Student: The target is a HicB family antitoxin from a bacterial type II toxin-antitoxin system.

Target sequence: MEYKFTVIFEKGEKYYIGYCVEIPEANGQGKTIEECRKSLSEAIKLVIEDRKNDIIANLPKDAVKEEITVE

Starting nanobody, numbered sequentially like the target: QVQLVESGGGLVQAGGSLRLSCAASGSINYNNPAGWYRQAPGKERELVAAIFRSGIIAYADSVKGRFTISRDNAKNTVYLQMNSLKPEDTAVYYCNFRDANESDDEVTFSHYWGKGTPVTVSS

Backbone model:
């Protein structure tokens, strides 16, 4: 199941700039909107993975870690 | 060097109003996206409201109709008018400015966070 984010693309002076509304740290750039969308999607994925890893690294010793897929 | 100064938080009774301000100092483009995010104890920081260069405004569903974001580009200041406050609005409110610097080869992104201003809404 994909998680949905709100994204904004704006044309700058030289590049399209991509912003994620929910995640200010995720940014995209490209000479075309399509390139910018791909760049931003990669940035969002990286931030989400970093946040997941931080949670896992701080789990209590007696926590049970498990993954499920939701469709 | 960019510094953000937040003001306007405090203690208020449910149903009341507060006005938050966040002024950016230093070299920052007045068109840059700005917004407000909040974090309650034990929760992740979440969107409250954001305003973008194109004029697009985004609100969290939980604050729509009650909160209004605005900006004064000449002062590099973003505001959050919070009306009809509820106890669940209790959090530390952080302002955020983003910057995108374009060169011939790439875009360099920066983001700036305020120190946060506490808001407590009592029942």

Tutor: Every structure and outcome here is computational, coming from a prediction rather than an assay.

Student: If R53W were adopted, would it be worth keeping for binding purposes?

Tutor: Not especially; predicted binding barely changes. Arg53 in CDR2 hydrogen-bonds through its backbone to the target's Glu10, and also bonds to the backbone of target Lys11. Tryptophan keeps only the Glu10 bond, so the Lys11 bond seems dispensable. The starting design remains the running best.

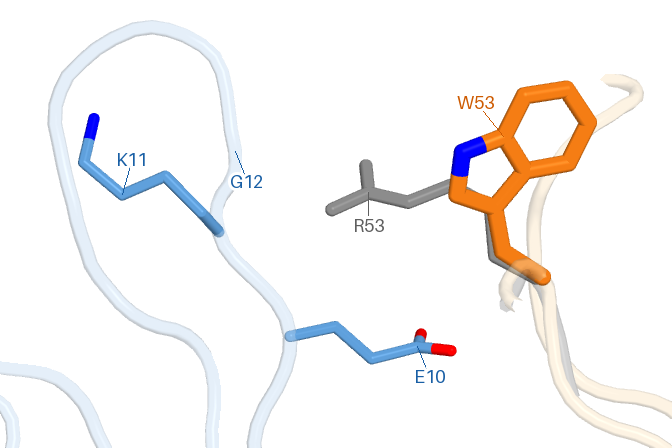
R53W beside target Glu10, Lys11 and Gly12, with the old side chain gray, the new one orange and target residues blue. Only one of the repeated predictions is pictured each time, with dashes for its possible hydrogen bonds; only those that persist from model to model count as bonds in the text.

Student: Does binding survive S103N and D104E intact?

Tutor: Yes, it is predicted to. Both CDR3 residues originally bond through their backbones to target Tyr15, and Asp104 forms a salt bridge with target Lys14. The longer replacements only graze those two. These loop contacts apparently count for little, but with no gain, neither mutation is kept.

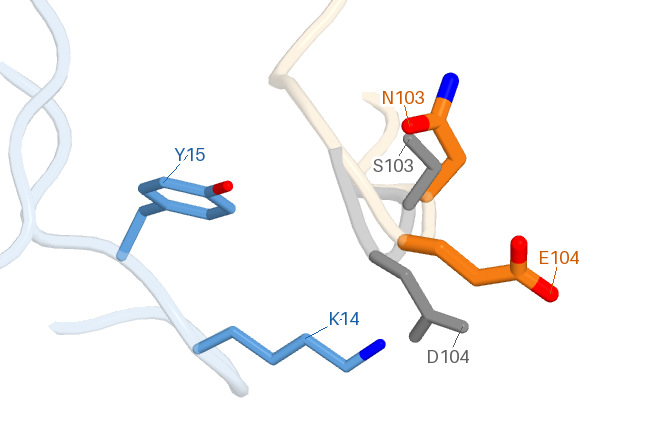
S103N and D104E near target Lys14 and Tyr15.

Student: I'm worried A58V with S103T might wreck binding. Should I be?

Tutor: No, the pair is predicted to enhance it, and becomes the running best. Ala58 in CDR2 rests against target Val21; valine's extra methyl groups keep that contact and reach target Thr6. Thr103 loses serine's backbone bond to target Tyr15. Fuller packing at 58 is a plausible explanation, though neither mutation is isolated.

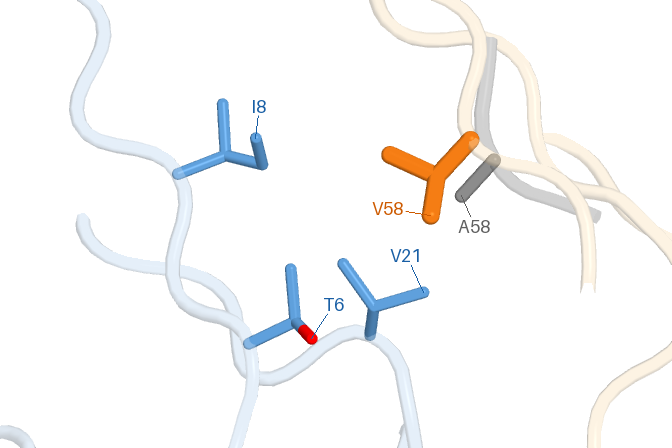
A58V with target Thr6, Ile8 and Val21.

Student: Does the variant with E106W and F109I bind the target more tightly than the running best?

Tutor: No; predicted binding is weaker, so both are dropped. In CDR3, Trp106 trades a backbone bond to target Tyr15 for packing against target Gln29. Phe109 covers the target's Ile17, Asn27, Gly28 and Gln29, while isoleucine reaches only the first two. Binder Ala100 also leaves Ile17. The loop may fit less well, but either mutation could be responsible.

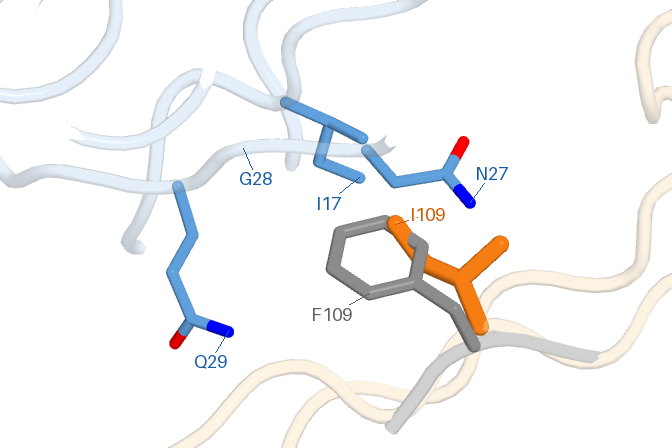
F109I with target Ile17, Asn27, Gly28 and Gln29.

Student: Would E106G alone be worth adopting?

Tutor: Not especially; computed binding hardly moves, and Glu106 stays. Glycine preserves the backbone bond to target Tyr15, suggesting that the glutamate side chain contributes little. Binder Asp105 loses its own Tyr15 bond and Val107 leaves target Ile17, without evident cost.

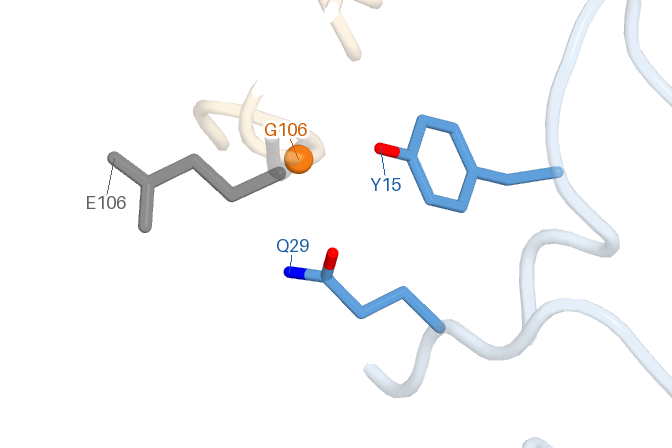
E106G near target Tyr15 and Gln29.

Student: Does binding come through N96R intact?

Tutor: No, it is predicted to weaken, and Asn96 stays. This residue, at the base of CDR3, lies against target Pro24. With arginine, the complex has no reliable modelled arrangement, so contacts cannot explain the loss. A long, charged side chain may simply not fit there.

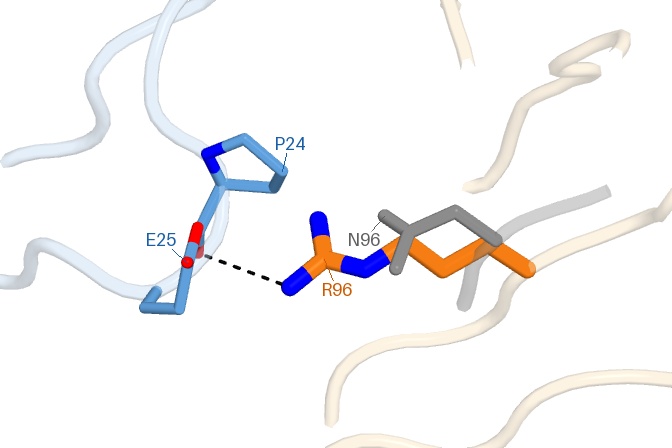
N96R with target Pro24 and Glu25.

Student: Should I worry that F109V might wreck binding?

Tutor: No, the prediction leaves binding about level, so the running best stands. Valine touches only target Asn27, giving up Ile17, Gly28 and Gln29, and a few neighbouring contacts go too. Those losses don't explain a level result. It does caution against blaming the earlier decline on a smaller residue 109 alone.

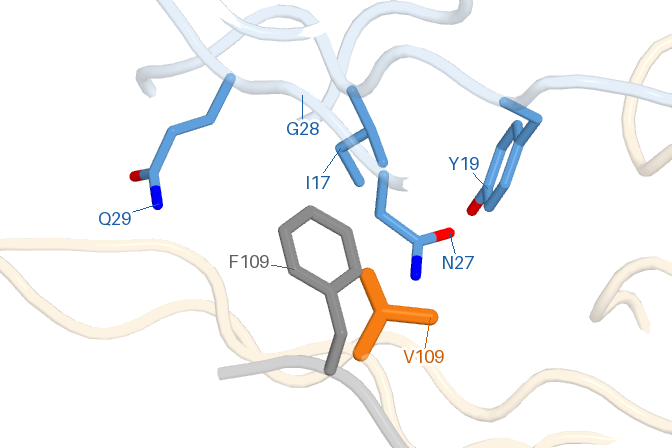
F109V with target Ile17, Tyr19, Asn27, Gly28 and Gln29.

Student: Do A50Y and F52M together give tighter binding than the running best?

Tutor: No; predicted binding is far weaker, and both are discarded. In CDR2, Ala50 just brushes target Val21, while Phe52 lies across the target's Ile8, Tyr19 and Val21. The new design yields no trustworthy placement. Tyrosine might crowd this hydrophobic patch, or methionine might cover it less well than a flat ring; the two cannot be separated.

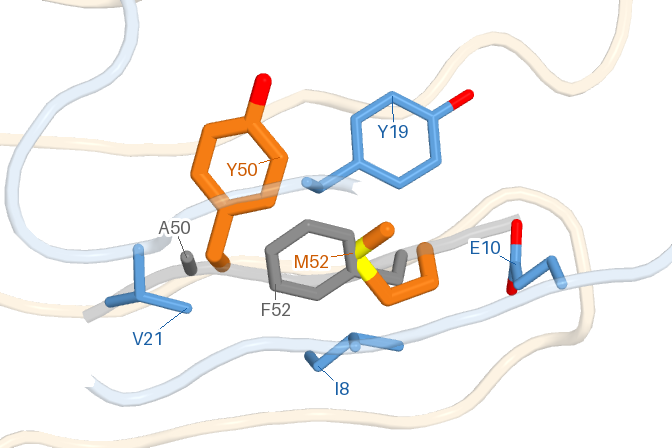
A50Y and F52M with target Ile8, Glu10, Tyr19 and Val21.

Student: If H111L were adopted, would it be worth keeping?

Tutor: Yes, predicted binding improves, making this the running best. His111 in CDR3 packs against target Glu25, and leucine adds target Pro24. A nonpolar side chain probably suits the proline ring, enough to outweigh binder Asn96 leaving Pro24 and binder Arg98 losing a bond to the backbone of target Val21.

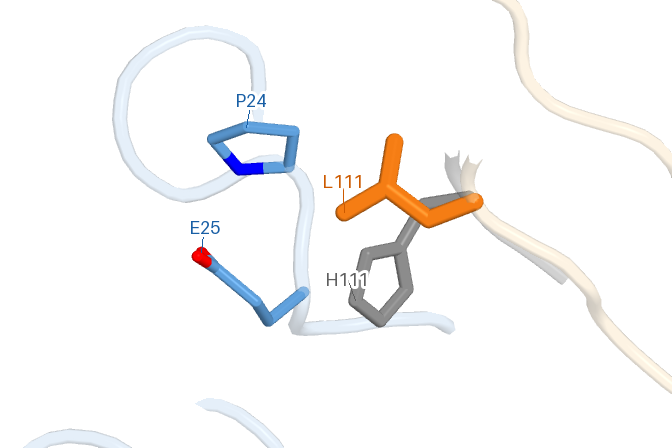
H111L with target Pro24 and Glu25.

Student: Does binding survive E106V and F109T intact?

Tutor: No, it weakens in the prediction, so neither is kept. Val106 loses the backbone bond to target Tyr15, and Thr109 retains only target Asn27. Binder residues 100, 102 and 104 shed contacts too. Both unfavorable pairs at these positions put a hydrophobic residue at 106 while shrinking 109, so the combination may unsettle CDR3.

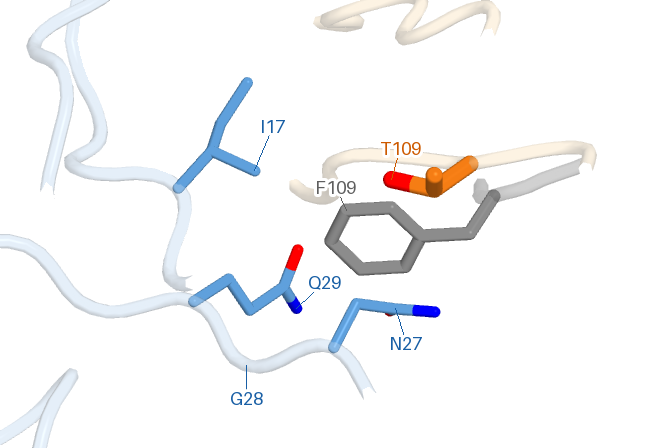
F109T with target Ile17, Asn27, Gly28 and Gln29.

Student: I'm worried P33T might wreck binding. Should I be?

Tutor: Yes, binding is predicted to worsen, and Pro33 stays. This CDR1 proline packs against target Tyr19, which threonine scarcely reaches. In the binder, Arg53 also loses its bond to target Glu10 and Val58 leaves target Thr6, though Ser54 gains packing on Glu10. Proline probably offers both a good surface for the aromatic ring and helpful rigidity.

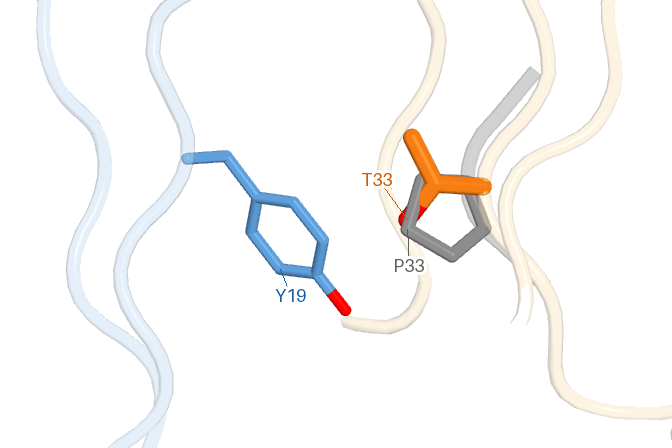
P33T beside target Tyr19.

Student: Does the variant with R53P and I56R bind more tightly than the running best?

Tutor: No; modelled binding is weaker, so both are set aside. Pro53 touches target Glu10 but loses the backbone bond, as proline has no amide hydrogen to donate. Arg56 still contacts target Ile8, but brings a charge where isoleucine matched a hydrophobic partner. Either could hurt, and some CDR3 packing disappears as well.

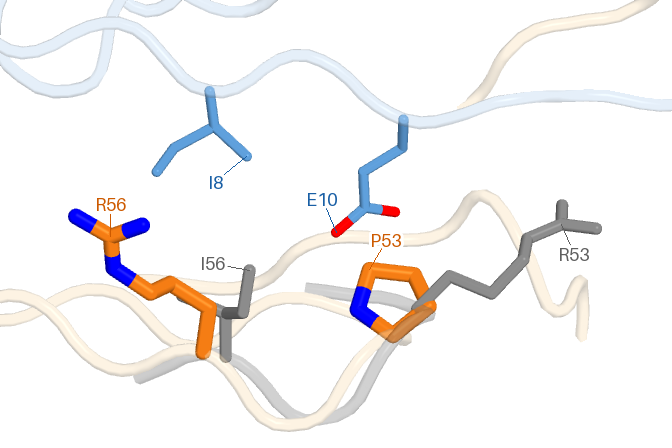
R53P and I56R with target Ile8 and Glu10.

Student: Would F109Y be worth adopting for binding?

Tutor: Not especially; predicted binding barely shifts, and Phe109 stays. On the target, tyrosine keeps Asn27, exchanges Ile17 and Gly28 for Tyr19, and hydrogen-bonds to the backbone of Pro24. Binder Arg98 regains its bond to target Val21. The gains and losses seem to balance.

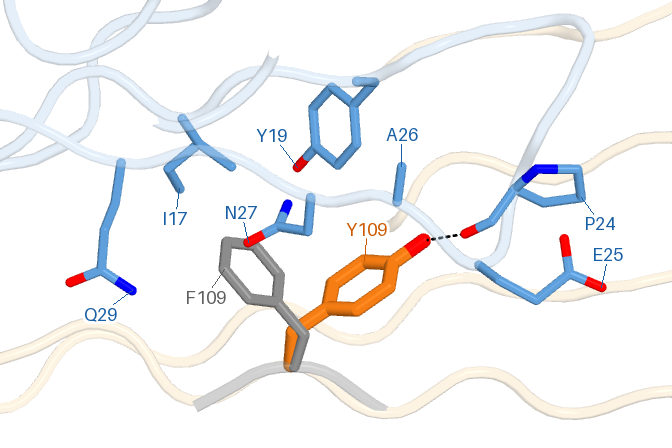
F109Y with target Ile17, Tyr19, Pro24, Glu25, Ala26, Asn27 and Gln29.

Student: Is binding still intact after D105N?

Tutor: Yes, intact by prediction, though no better, so Asp105 stays. Both residues bond to target Tyr15 through the CDR3 backbone, which likely explains why removing the charge matters so little.

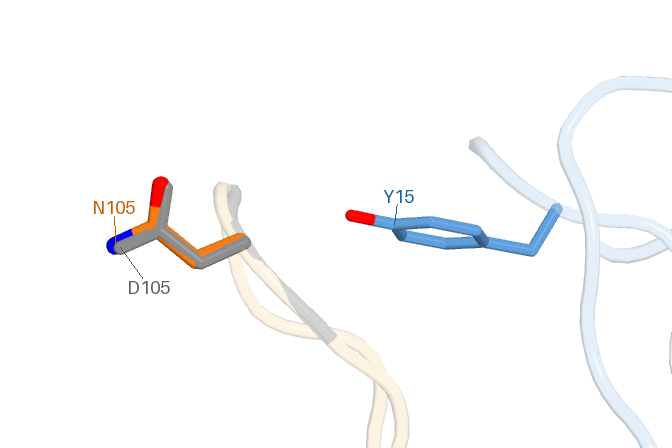
D105N beside target Tyr15.

Student: Should I be worried about R98W wrecking binding?

Tutor: No, it is expected to enhance it, and this becomes the running best. Arg98 in CDR3 packs against the target's Tyr19 and Pro24 and bonds to the backbone of its Cys20. Tryptophan keeps both packing partners and bonds to the Pro24 backbone instead. Its broad, rigid ring probably fits them better than a flexible, charged chain, even though binder Val58 loses target Thr6.

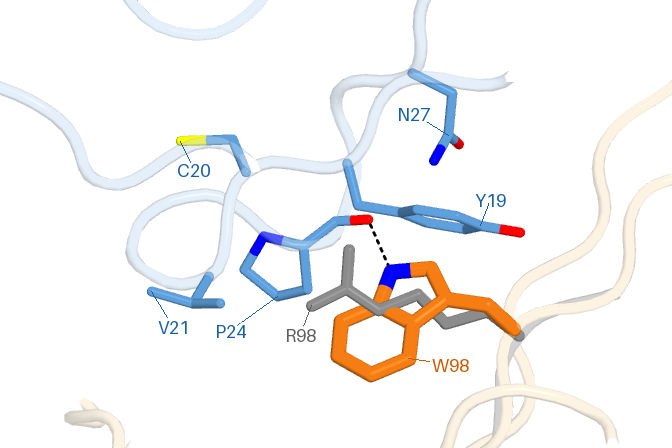
R98W with target Tyr19, Cys20, Val21, Pro24 and Asn27.

Student: Does F52Y make binding tighter than the running best?

Tutor: No; predicted binding is weaker, so Phe52 stays. Tyrosine meets the same target residues, Ile8, Tyr19 and Val21, so the packing partners don't explain it. Its hydroxyl may be unwelcome in that hydrophobic patch. The model also brings binder Arg45 near target Arg51, a possible repulsion.

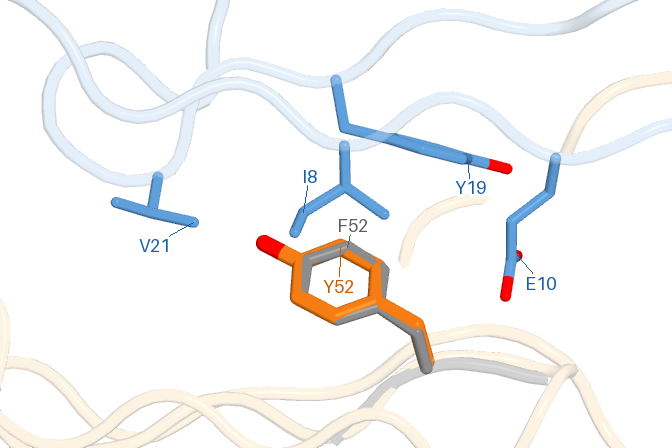
F52Y with target Ile8, Glu10, Tyr19 and Val21.

Student: Which design is best overall?

Tutor: The one carrying A58V, S103T, H111L and R98W. It is predicted to bind far better than the start, with moderate confidence in the modelled interface.

Final sequence: QVQLVESGGGLVQAGGSLRLSCAASGSINYNNPAGWYRQAPGKERELVAAIFRSGIIVYADSVKGRFTISRDNAKNTVYLQMNSLKPEDTAVYYCNFWDANETDDEVTFSLYWGKGTPVTVSS

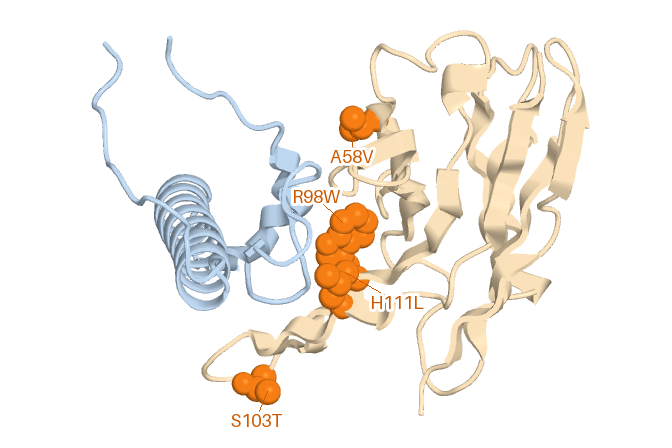
The whole final complex, with the target pale blue, the binder pale orange and side chains that differ from the start as orange spheres.

Student: So what does this target want from a binder?

Tutor: The predictions favor close, largely nonpolar packing over its Ile8, Tyr19, Val21 and Pro24. On the binder, that means proline at 33, phenylalanine at 52, tryptophan at 98 and leucine at 111, with framework Tyr37, Leu47 and Trp113 alongside. Isoleucine at 56 and valine at 58 fit the pattern, though each is changed only in a pair.

Binder Arg53 and Ser54 hold target Glu10, while CDR3 residues 102 to 107 meet the region around target Tyr15, largely through backbone bonds. Positions 103 to 106 tolerate the small or polar replacements tried, and 109 accepts valine or tyrosine without gain.

The predictions argue against threonine at 33, tyrosine at 52 and arginine at 96. They also disfavor R53P with I56R, a hydrophobic 106 with a smaller 109, and above all A50Y with F52M.